Student: The target is a DUF3848 domain-containing protein from Actinomyces: MMKARLIKLHETLFAEMAKTLTPEEIGRLGEEDARGLVARVYSELELRVGKRLCAALSDAEIEEFGDIIDDPESGEIASAVWLEAHCPNYREIVDNTMAEVIEETVEVIAALLRVGVTAAGAPEAVSES

The starting minibinder is: MEMTKEQKEAKEEIMELKEETFYLYFKGELTEEKADEIVEKIEKAMKKYSSKHGGIFFTLLFL

How does it sit?

Tutor: All structures and outcomes here are computed, not measured. Binder helix 1 lays F22, Y25 and F26 against a patch including target H10, F14 and V38. Helix 2 meets target M2 and K3, and helix 3 reaches target Y42, F65 and I69.

Student: Binder E19, in helix 1, touches target V38 and A39 and forms a salt bridge with R35. Will E19Q let the binder engage more strongly?

Tutor: No, about as strongly, by prediction. Q19 hydrogen-bonds to the backbone of target R35 and still touches V38, perhaps offsetting the lost bridge. The start remains the current lead.

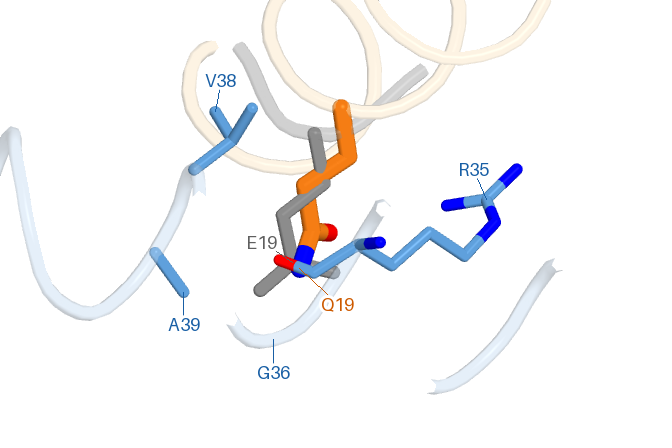
E19Q near target R35, V38 and A39, with the old side chain gray, the new one orange and target residues blue. Here and below, any dashes link polar atoms that lie close in one sampled model; the text counts only contacts that most of the models share.

Student: Binder M15 touches target A39 and Y42, F58 touches E46, and F62 touches Y42 and L45. Does M15V/F58P/F62Y favour or disfavour binding?

Tutor: It disfavours predicted binding, and no reliable pose emerges. Proline may distort helix 3, but the three effects can't be separated.

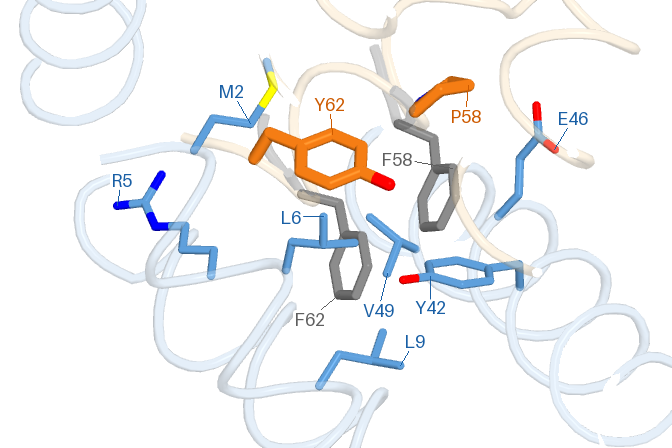
F62Y and F58P near target M2, Y42 and E46.

Student: Is E19R, replacing the partner of target R35, a neutral change?

Tutor: No, it's predicted to be very detrimental. The binder can't be placed with confidence, plausibly because the two arginines repel.

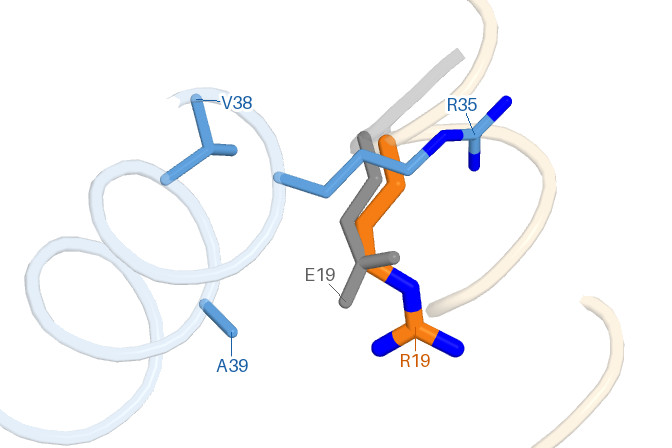
E19R near target R35, V38 and A39.

Student: Binder L61, in helix 3, rests on target F65 and L83. How does L61F affect the thermodynamic favourability of binding?

Tutor: It is essentially unaffected in the model. F61 meets target L45 instead, apparently trading one hydrophobic site for another. Leucine stays.

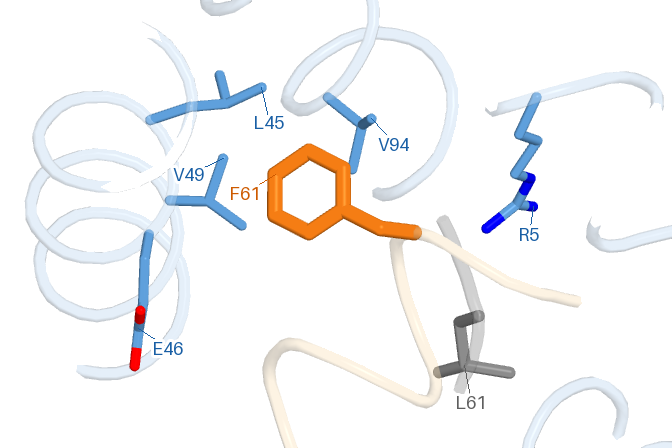
L61F near target L45 and V49, with the old binder laid onto the new pose.

Student: Binder E16 grazes target R35, E32 pairs with K3, and L61 contacts F65 and L83. Will E16S/E32L/L61Y strengthen engagement?

Tutor: No, predicted engagement is far weaker, with no dependable pose. Losing a salt bridge or burying a hydroxyl could hurt, but neither is isolated.

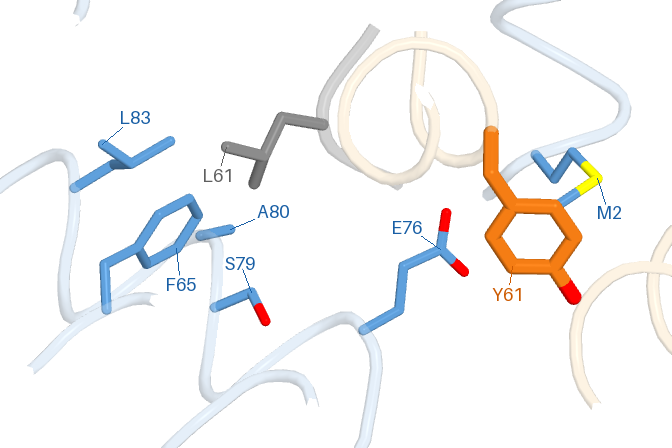
L61Y near target F65 and L83, with the variant laid onto the earlier pose.

Student: Binder F58 lies against target E46. Comment on whether F58R favours binding.

Tutor: It is predicted neither to help nor to hurt, so it isn't kept. R58 only brushes target I69 and doesn't pair with E46. Binder F57 picks up E46 and L60 gains V49, which may compensate.

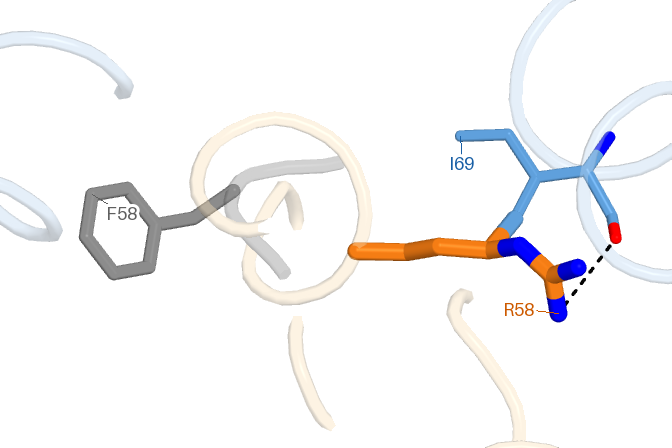
F58R near target I69, with the old binder laid onto the new pose.

Student: Binder loop residue S50 has only a glancing contact with target D70. Is S50I neutral?

Tutor: No, it's detrimental in the prediction. I50 just skims target I69 and D70, so the contacts don't explain the loss.

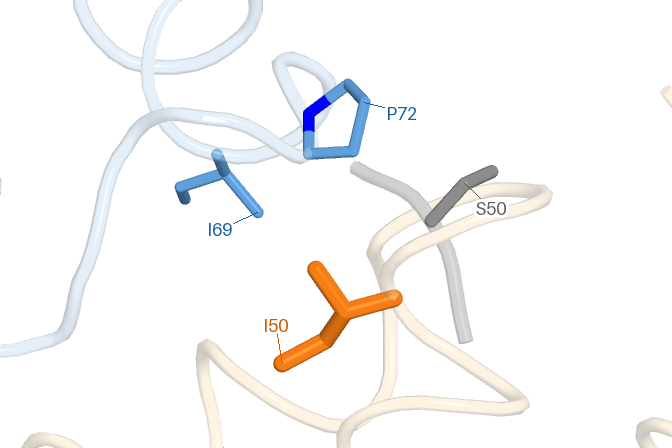
S50I near target I69 and P72, with the old binder laid onto the new pose.

Student: Binder T21, in helix 1, sits against target L6 and H10. How does T21S affect the favourability of binding?

Tutor: It goes up greatly in the model, and this design becomes the current lead. S21 still touches target H10 and now hydrogen-bonds to it, perhaps because losing the methyl lets the hydroxyl align. In helix 3, binder I56 gains target I62 and F65, and T59 gains I69.

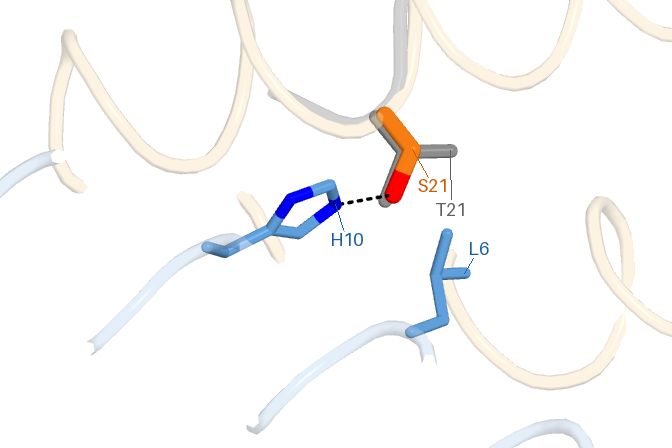
T21S near target L6 and H10.

Student: Binder E16, also in helix 1, hardly reaches target R35. Will E16D make engagement stronger?

Tutor: No, it's expected to be about as strong. D16 forms a salt bridge with R35, but the cost of shedding water may cancel the gain. E16 stays.

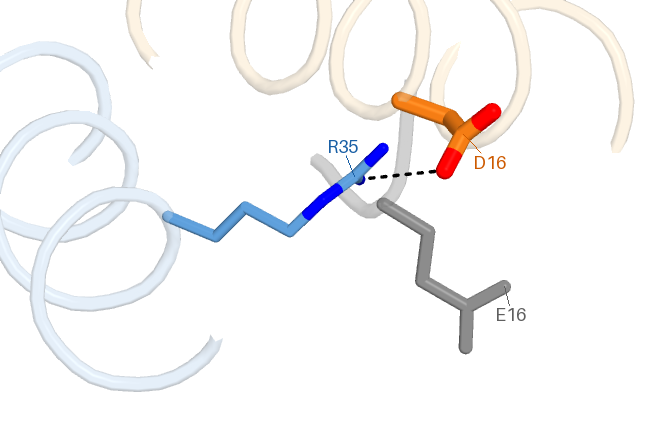
E16D near target R35.

Student: Binder E19 pairs with target R35, S21 bonds to H10, and F58 now only grazes E46. Does E19F/S21G/F58P favour or disfavour binding?

Tutor: It strongly disfavours modelled binding. F19 touches target E31, A34, R35 and V38, but the salt bridge is gone, G21 scarcely reaches H10, and P58 holds no stable contact. Binder F22 and F26 also lose target A34. Lost polar bonds and helices weakened by glycine and proline could all contribute.

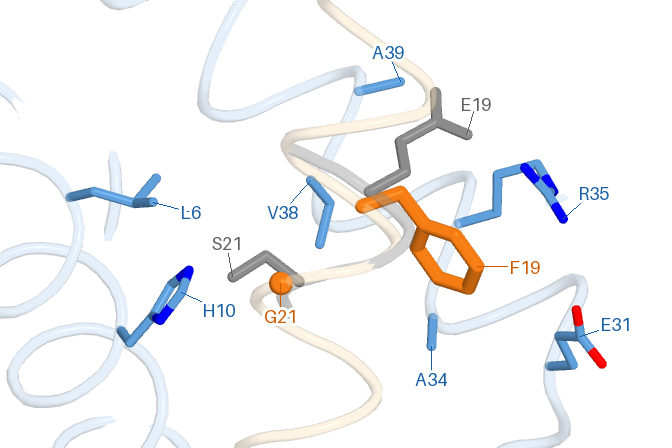
E19F and S21G near target H10, R35 and V38.

Student: Binder K18, in helix 1, leans on target Y42. Is K18V neutral?

Tutor: No, it's predicted to be beneficial and joins T21S in the current lead. V18 touches target L6, V38 and Y42, a hydrophobic patch that probably suits an uncharged side chain. Binder F22 also gains target M17, though M46 loses M2.

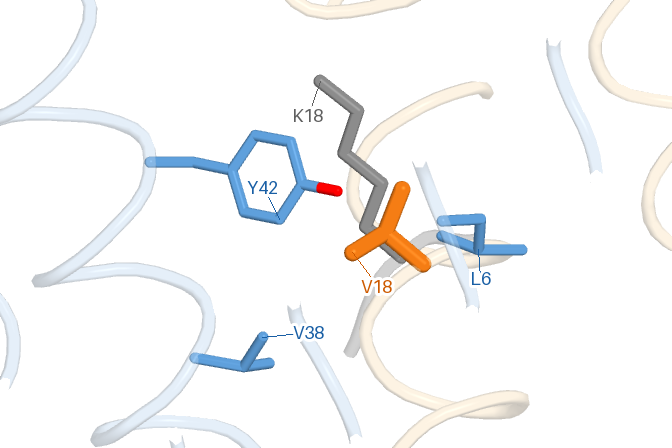
K18V near target L6, V38 and Y42.

Student: Binder V18 holds that patch, while in helix 3 I56 now touches target I69, and L60 touches L53, F65 and L83. How does V18L/I56M/L60V affect favourability?

Tutor: Computed favourability goes up, and all three mutations are carried forward. L18 keeps only target Y42, M56 keeps I69, and V60 adds Y90. Binder Y49 gains a hydrogen bond to target E46, and K52 a salt bridge with E63. The binder may be seated better overall, but no single mutation can take the credit.

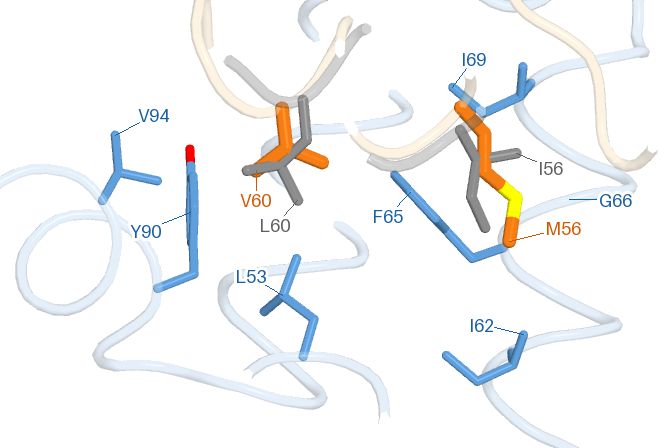
L60V and I56M near target L53, F65, I69 and Y90.

Student: Binder E19 still pairs with target R35 and touches V38 and A39. Will E19D let the binder engage more strongly?

Tutor: No, less strongly, by prediction. D19 hydrogen-bonds to the target backbone at G36, V38 and A39, but both it and binder E16 lose the salt bridge with R35. Since glutamine was tolerated earlier, the right length may matter more than a negative charge.

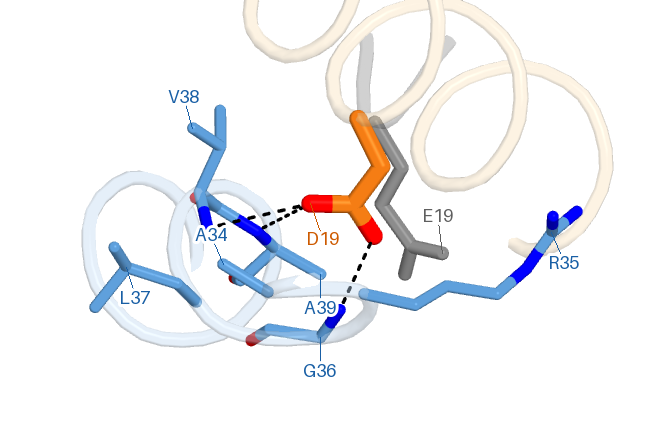
E19D near target R35, G36, V38 and A39.

Student: Binder F62, in helix 3, now contacts target M2 and Y42. Comment on whether F62K favours binding.

Tutor: It sharply disfavours predicted binding. K62 keeps target M2 and adds a hydrogen bond between their backbones, but loses Y42. Binder K52 also loses target D70, and M56 shifts off I69. A charged chain is probably a poor substitute for a ring between methionine and tyrosine.

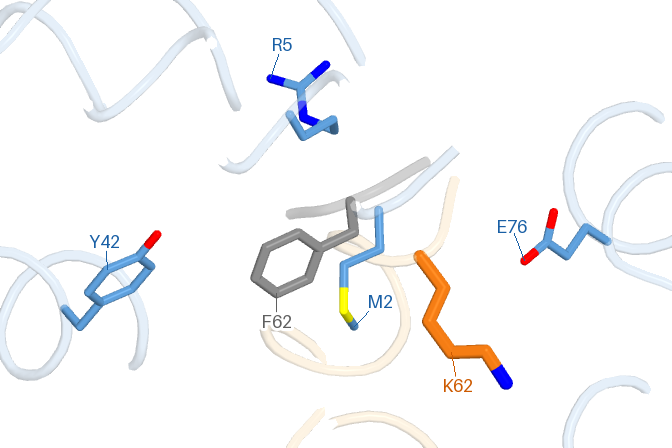
F62K near target M2, R5 and Y42.

Student: Binder F57, in helix 3, now covers target G50, L53, C54 and I62. Is F57Y neutral?

Tutor: Yes, neutral in the model, so F57 stays. Y57 keeps those contacts except I62, and its hydroxyl seems to add nothing.

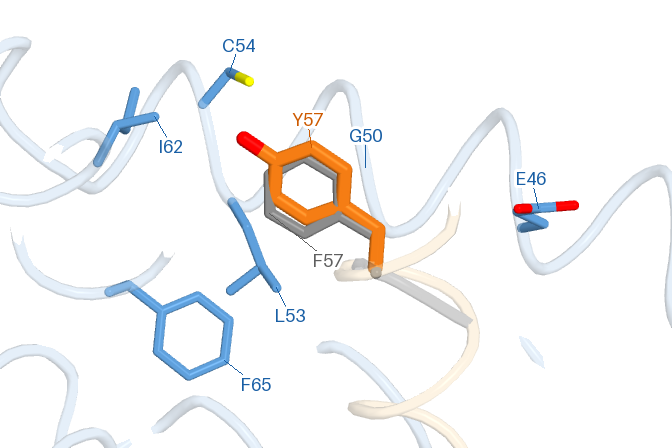
F57Y near target G50, L53, C54 and I62.

Student: How is favourability affected by F57T, which takes the ring off that same patch?

Tutor: It is predicted to be about unchanged. T57 touches target E46, V49 and G50, while binder M56 gains F65 and the L63 backbone bonds to R5. These may make up for the ring. The current lead stands.

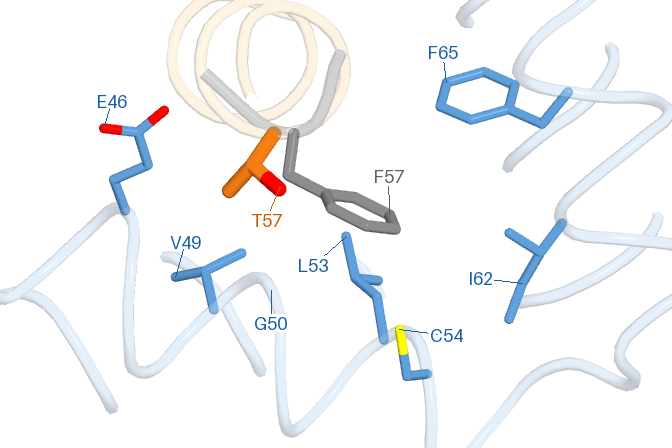
F57T near target E46, V49 and G50.

Student: Which design is best overall?

Tutor: The one carrying K18L/T21S/I56M/L60V. It is predicted to bind far better than the start, with a confidently modelled interface: MEMTKEQKEAKEEIMELLEESFYLYFKGELTEEKADEIVEKIEKAMKKYSSKHGGMFFTVLFL

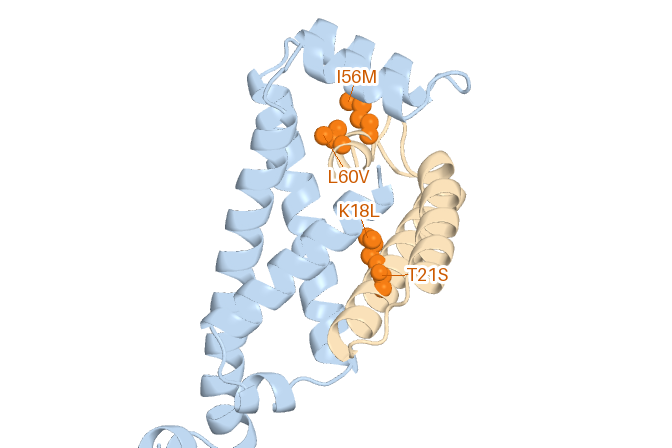
The final complex, with the target pale blue, the binder pale orange and side chains that differ from the start as orange spheres.

Student: What does this target want from a binder?

Tutor: In helix 1, the predictions favour serine at 21, hydrogen-bonded to target H10, and a hydrophobic residue at 18 beside target Y42. Position 19 suits glutamate facing target R35, with glutamine tolerated. Binder F22, Y25 and F26 cover the patch around target H10 and F14, though no design varies them.

Further along, binder E32 and D36 pair with target K3, Y49 bonds to E46, and K52 pairs with E63 and D67. In helix 3, the favoured design sets hydrophobic M56 against target I69, V60 against L53, F65, L83 and Y90, and F62 against M2 and Y42. Position 57 is more forgiving.

The predictions argue against arginine or aspartate at binder position 19, isoleucine at 50 and lysine at 62. Glycine at 21 and proline at 58 are suspect too, but they appear only alongside other mutations.